The target is a P27 family phage terminase small subunit from Burkholderiales.

Target sequence: MKKSDPRPPAHLSAAAKKLWAKLLDDYALDDAAGQLLLQSACEAYDRLQEARRVLDKEGAVVKDRWGQAKPHPAAGIERDARSQMHSALRLMKLAPGDLGGD

Starting nanobody, numbered sequentially rather than by an antibody scheme: QVQLVESGGGLVQAGGSLRLSCAASRRIKELYLLAWFRQAPGKEREFVAKIYMLDDYTTYGDSVKGRFTISRDNAEYLVYLQMDSLKPEDTAVYYCAATSDDSDGYYPEEYDYWGQGTQVTVSS

All structures and binding effects described here, however plausible, are computed predictions rather than measurements.

The first trial, D55->L in the binder's CDR2, gives a predicted loss against the starting design. The swap replaces a carboxylate with a hydrophobic side chain of similar size, so the charge may be useful here. Neither design docks reliably, however, and there are no contacts to confirm this.

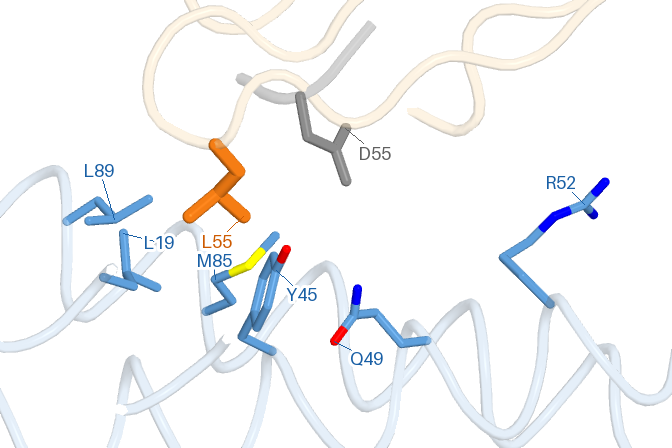
D55->L is shown with the old side chain in gray, the new one in orange, and target residues including Y45, Q49 and R52 in blue. Here and below, any dashes link polar atoms that lie close in one sampled model; some don't hold up in repeat predictions, and the text doesn't count them.

Trial 2, L54->Q/D55->N, also ends in a predicted loss. Neutral amides replace both a hydrophobic side chain and its acidic neighbour in CDR2. The binder's placement stays uncertain, and either swap could be responsible.

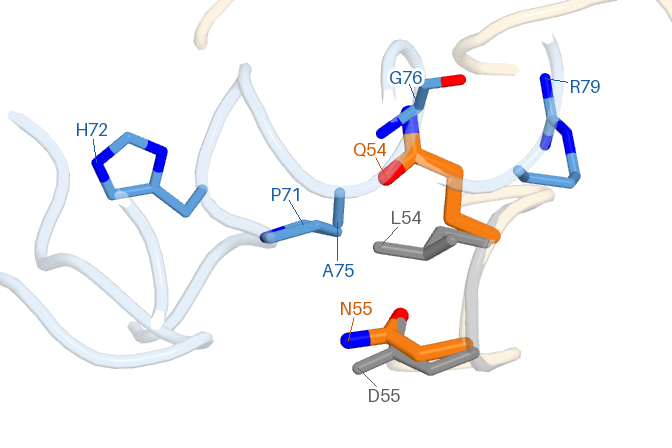
L54->Q/D55->N is shown near target P71, H72 and R79, with the old binder laid onto the new pose.

In trial 3, L54->T alone produces a predicted loss. Threonine is smaller and more polar than leucine, which suggests that position 54 benefits from hydrophobic bulk, although no dependable pose supports that reading.

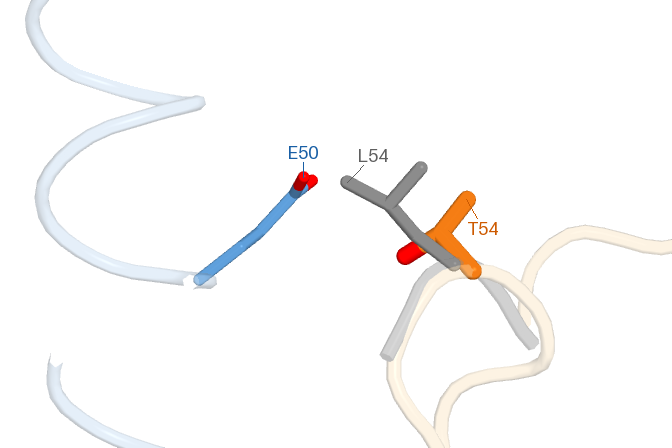
L54->T is shown near target E50, with the old binder superimposed on the new pose.

Trial 4 makes L54->F/D55->E, and the result is a predicted loss. The pair remains hydrophobic and acidic, but both side chains grow. Size or shape may therefore matter as well as chemical class, though the binding mode is still unresolved.

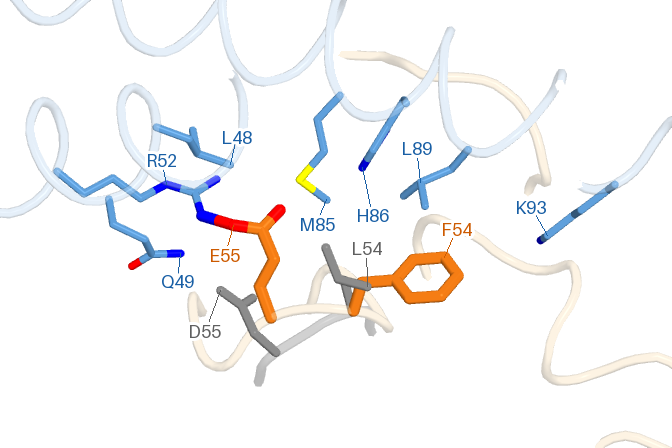
L54->F/D55->E is shown among target Q49, R52, M85 and L89.

With L54->K/D55->K, trial 5 returns a predicted loss. Adjacent lysines remove the hydrophobic residue and reverse the charge at 55. As in the other swaps of binder D55, giving up the aspartate may be costly, but no reliable contacts explain the result.

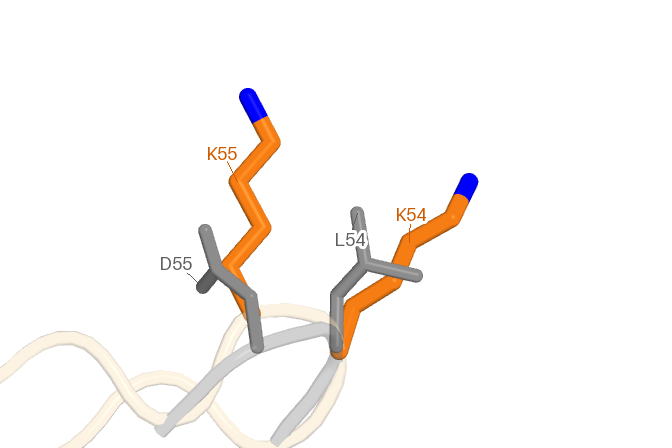
L54->K/D55->K is shown with the old binder laid onto the new pose and no target residue close enough to draw.

Trial 6, Y52->S in CDR2, leaves the prediction essentially unchanged. Trading the aromatic ring for a small hydroxyl side chain neither settles the binder on the target nor does evident harm. The starting design remains the incumbent.

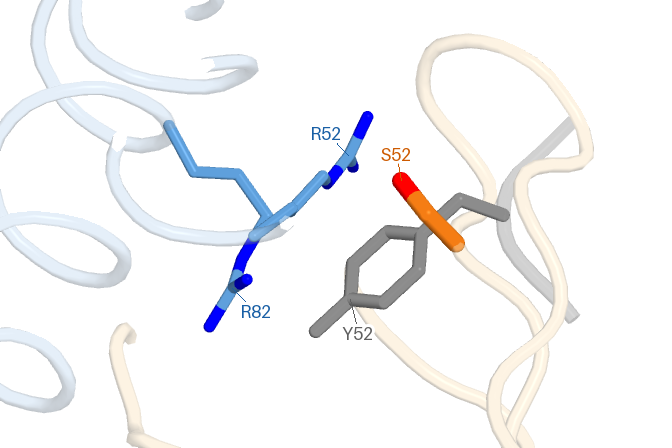
Binder Y52->S is shown beside target R52 and R82.

The CDR2 pair L54->M/Y57->F brings a predicted loss in trial 7. Both swaps are conservative: one exchanges a branched side chain for a flexible one, and the other removes a hydroxyl. Without a credible docked structure, the cause remains open.

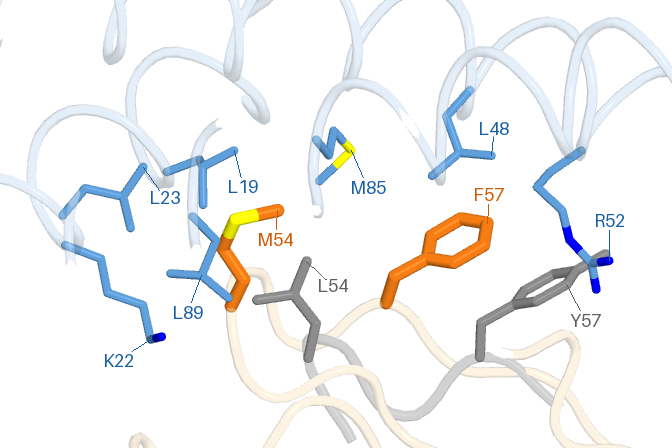
L54->M/Y57->F is shown with target L19, R52, M85 and L89.

Trial 8 tests Y57->F/D101->R and likewise yields a predicted loss. The hydroxyl at 57 is removed again, now alongside a charge reversal in CDR3. No stable placement emerges, and since Y57->F has not been tested alone, the effects cannot be separated.

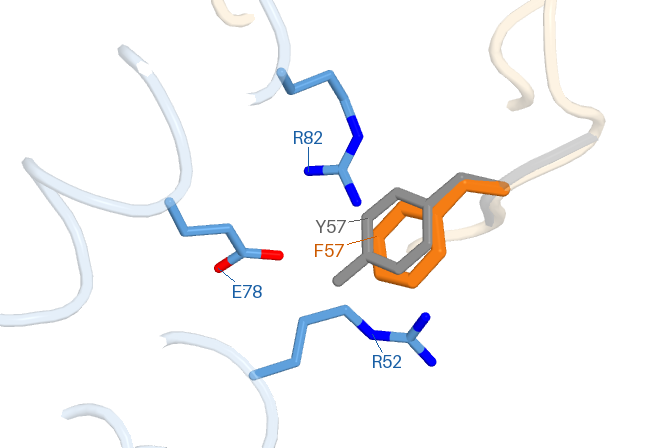
Y57->F is shown near target R52, E78 and R82, with the old binder overlaid on the new pose.

In trial 9, L54->I/S100->Y delivers a predicted gain and becomes the incumbent. The previously unplaced binder now adopts a defined pose on the target's helices. Its I54 rests against target L19 and L89, a hydrophobic patch suited to a branched aliphatic side chain, while Y100 in CDR3 forms a backbone hydrogen bond with target H86. That bond does not by itself explain a preference for tyrosine, and neither swap can take sole credit.

The pose also pairs binder D55 with target R52, binder D101 with target R90, and binder D104 with target R79 and R82. These salt bridges offer a possible reason why the earlier designs lacking D55 or D101 fare poorly.

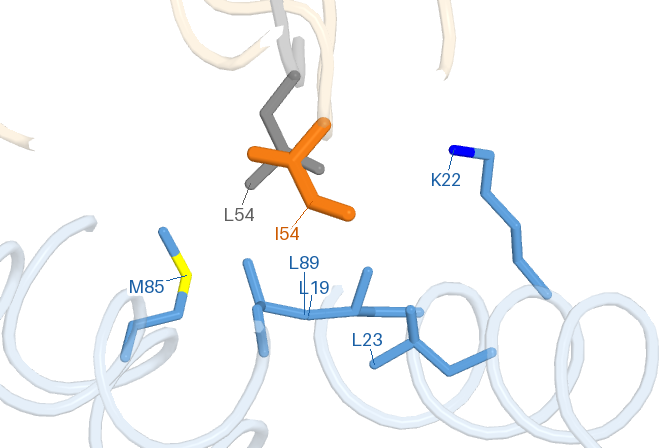
L54->I is shown among target L19, K22, L23, M85 and L89.

Trial 10 applies Y100->I/D104->T to the new incumbent, at a large predicted loss. Before these CDR3 swaps, Y100 makes its backbone bond with target H86 and D104 bridges target R79 and R82; afterwards the pose is no longer reliable. Threonine cannot balance the arginines' charge, a plausible cause, although the β-branched isoleucine may also disturb the loop.

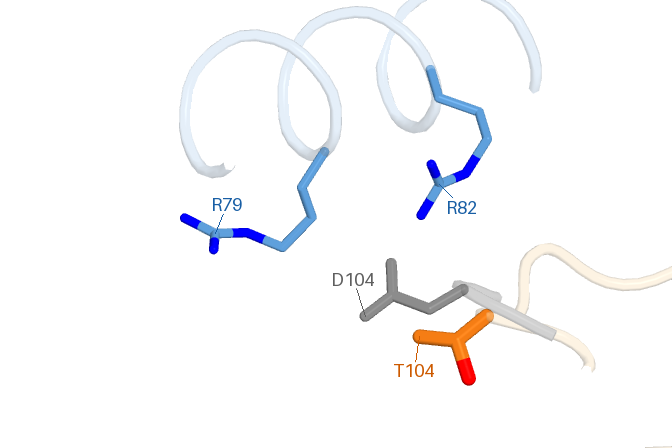
D104->T is shown beside target R79 and R82.

For I54->V/Y100->Q, trial 11 gives a predicted loss. The incumbent's contacts with target L19, L89 and H86 give way to an uncertain placement. Valine is a carbon shorter than isoleucine and may fill the hydrophobic patch less well, but removal of the ring at 100 could matter just as much.

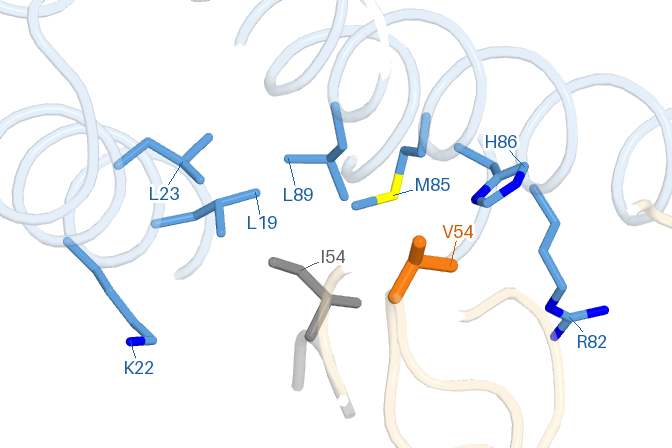
I54->V is shown with target L19, L23, M85 and L89.

Trial 12 makes the single swap D104->N and incurs a large predicted loss. Asparagine nearly preserves the shape of aspartate but cannot form its salt bridges with target R79 and R82, and the defined pose disappears. The negative charge itself thus appears important, which also fits the threonine variant of trial 10.

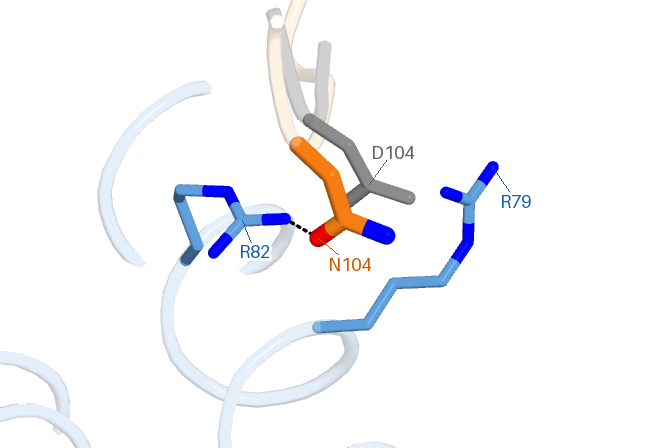
D104->N is shown next to target R79 and R82.

Combining Y52->R/D101->N in trial 13 leads to a large predicted loss. In the incumbent, binder Y52 lies against target R82 and binder D101 pairs with target R90. The variant, which has no dependable pose, adds a positive charge and removes a negative one opposite an arginine-rich surface. Either change could spoil the electrostatic match.

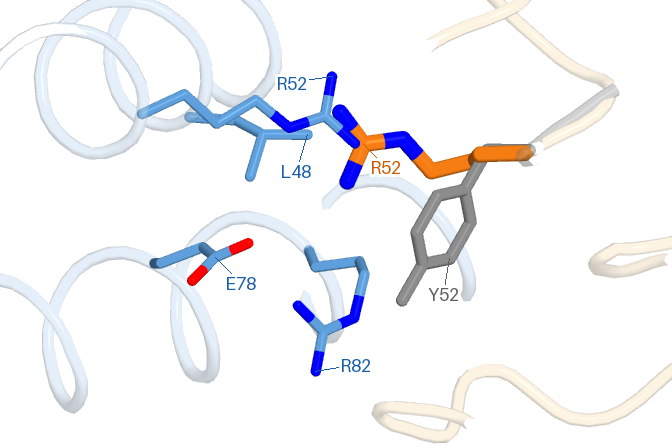
Binder Y52->R is shown near target L48, R52, E78 and R82, with the variant laid onto the incumbent's pose.

Trial 14, Y32->G/D55->W, registers a large predicted loss. Binder Y32 in CDR1 contacts target R82 and H86, while binder D55 sits against target Y45, hydrogen-bonds to it and forms a salt bridge with target R52. Glycine removes the aromatic surface, and tryptophan puts a bulky neutral ring in a polar site. Both may contribute to the variant's failure to dock convincingly.

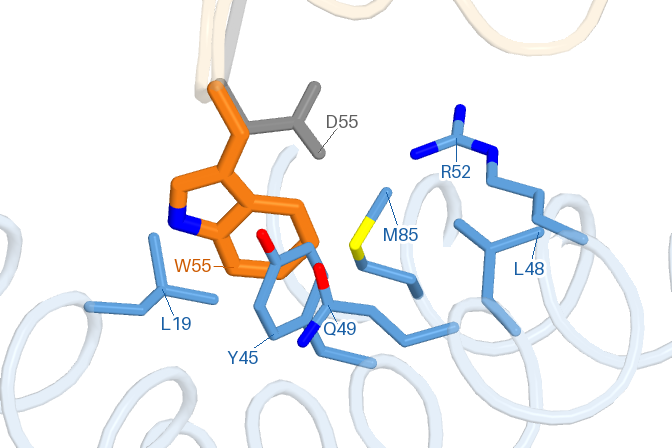
D55->W is shown near target Y45, Q49 and R52, with the variant superimposed on the incumbent's pose.

In trial 15, the CDR1 swap K29->Y causes a large predicted loss. Binder K29 only grazes target D26, yet the tyrosine variant has no settled pose. So marginal a contact does not explain the size of the effect; an altered loop conformation is one possibility.

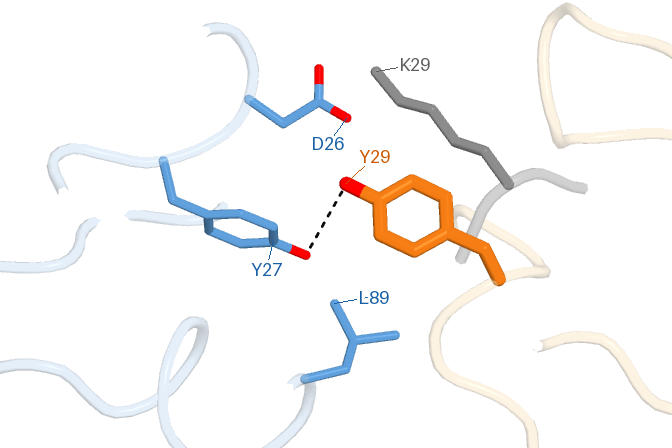
K29->Y is shown with target D26, Y27 and L89.

Trial 16 introduces M53->I/S103->A for a predicted gain, and both swaps are carried forward. Position 53 in CDR2 has no persistent target contact before or after, and position 103 in CDR3 only brushes target R82 in either form. The visible difference lies at binder Y52, which acquires a hydrogen bond to target R82. The swaps may act indirectly by adjusting the loops, but their separate contributions are unknown.

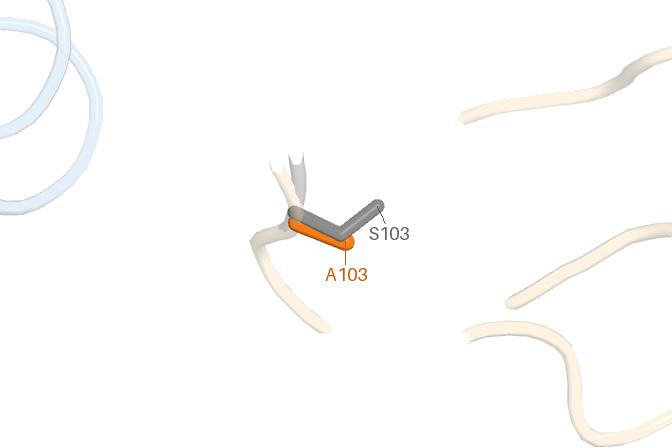
S103->A is shown with no target residue near enough to draw.

With Y32->W, trial 17 achieves a predicted gain and supplies the next incumbent. Just before the swap, the tyrosine lies only against target H86, whereas the larger indole spreads across target M85, H86 and L89. Elsewhere, binder I54 reaches target M85 and binder A103 gains a backbone hydrogen bond with target R82, while binder D102 loses one with target H86. Fuller coverage of the helix's hydrophobic face is the likely benefit.

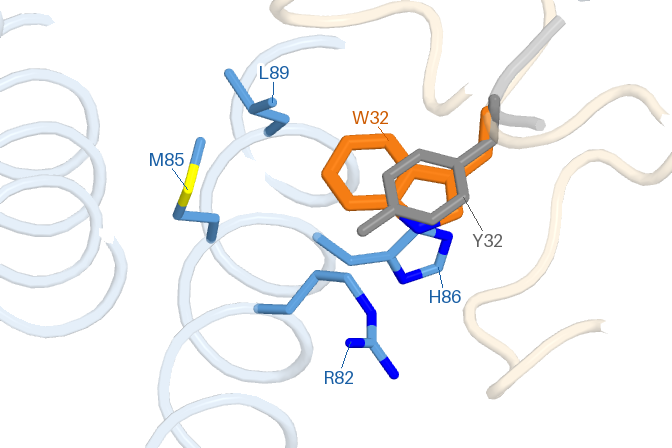
Y32->W is shown among target R82, M85, H86 and L89.

Trial 18, Y52->K, results in a large predicted loss. The incumbent's tyrosine both leans on target R82 and hydrogen-bonds to it, whereas the lysine variant cannot be placed reliably. Lost packing and repulsion from that arginine are plausible causes, consistent with Y52->R in trial 13. Serine may be tolerated in trial 6 because it is uncharged and that design has no defined interface to disrupt.

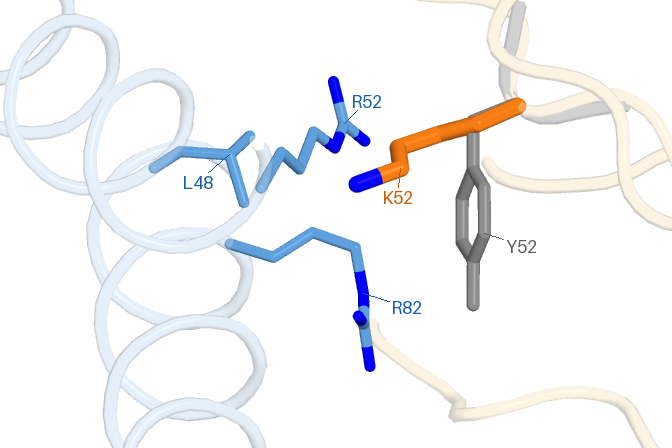
Binder Y52->K is shown near target L48, R52 and R82, with the variant overlaid on the incumbent's pose.

The best design overall is that of trial 17, carrying Y32->W/M53->I/L54->I/S100->Y/S103->A. It shows a large predicted gain over the start, and its interface is modelled with moderate confidence.

Final sequence: QVQLVESGGGLVQAGGSLRLSCAASRRIKELWLLAWFRQAPGKEREFVAKIYIIDDYTTYGDSVKGRFTISRDNAEYLVYLQMDSLKPEDTAVYYCAATYDDADGYYPEEYDYWGQGTQVTVSS

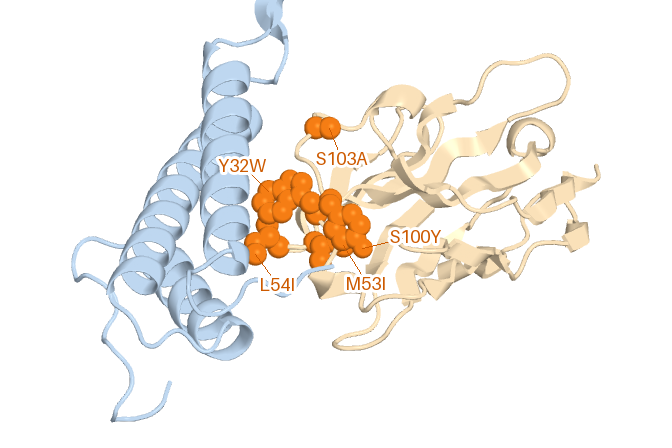
The whole final complex is shown with the target in pale blue, the binder in pale orange, and side chains that differ from the start as orange spheres.

For this target, the predictions favor a binder that meets the helical arginines with acidic side chains and covers the adjoining hydrophobic patch. The charged contacts come from binder D55 at target R52, binder D101 at target R90, binder D102 at target R82, and binder D104 at target R79 and R82. Evidence for the charge is clearest at binder position 104, where even asparagine is a poor substitute.

Over target L19, M85 and L89, the favored binder residues are a large aromatic at 32 and a branched aliphatic at 54, specifically tryptophan and isoleucine. Binder Y52 offers both a ring and a hydrogen bond to target R82, and binder Y57 lies along target R52. Binder Y100 and A103 take part in backbone hydrogen bonds, although they, like I53 and I54, are supported only as members of paired swaps.

The predictions argue against neutralizing or reversing the binder's interface aspartates, putting a positive charge at 52, or making 54 smaller or polar. They also favor keeping binder K29 over tyrosine, a reminder that a residue with little target contact is not necessarily free to change.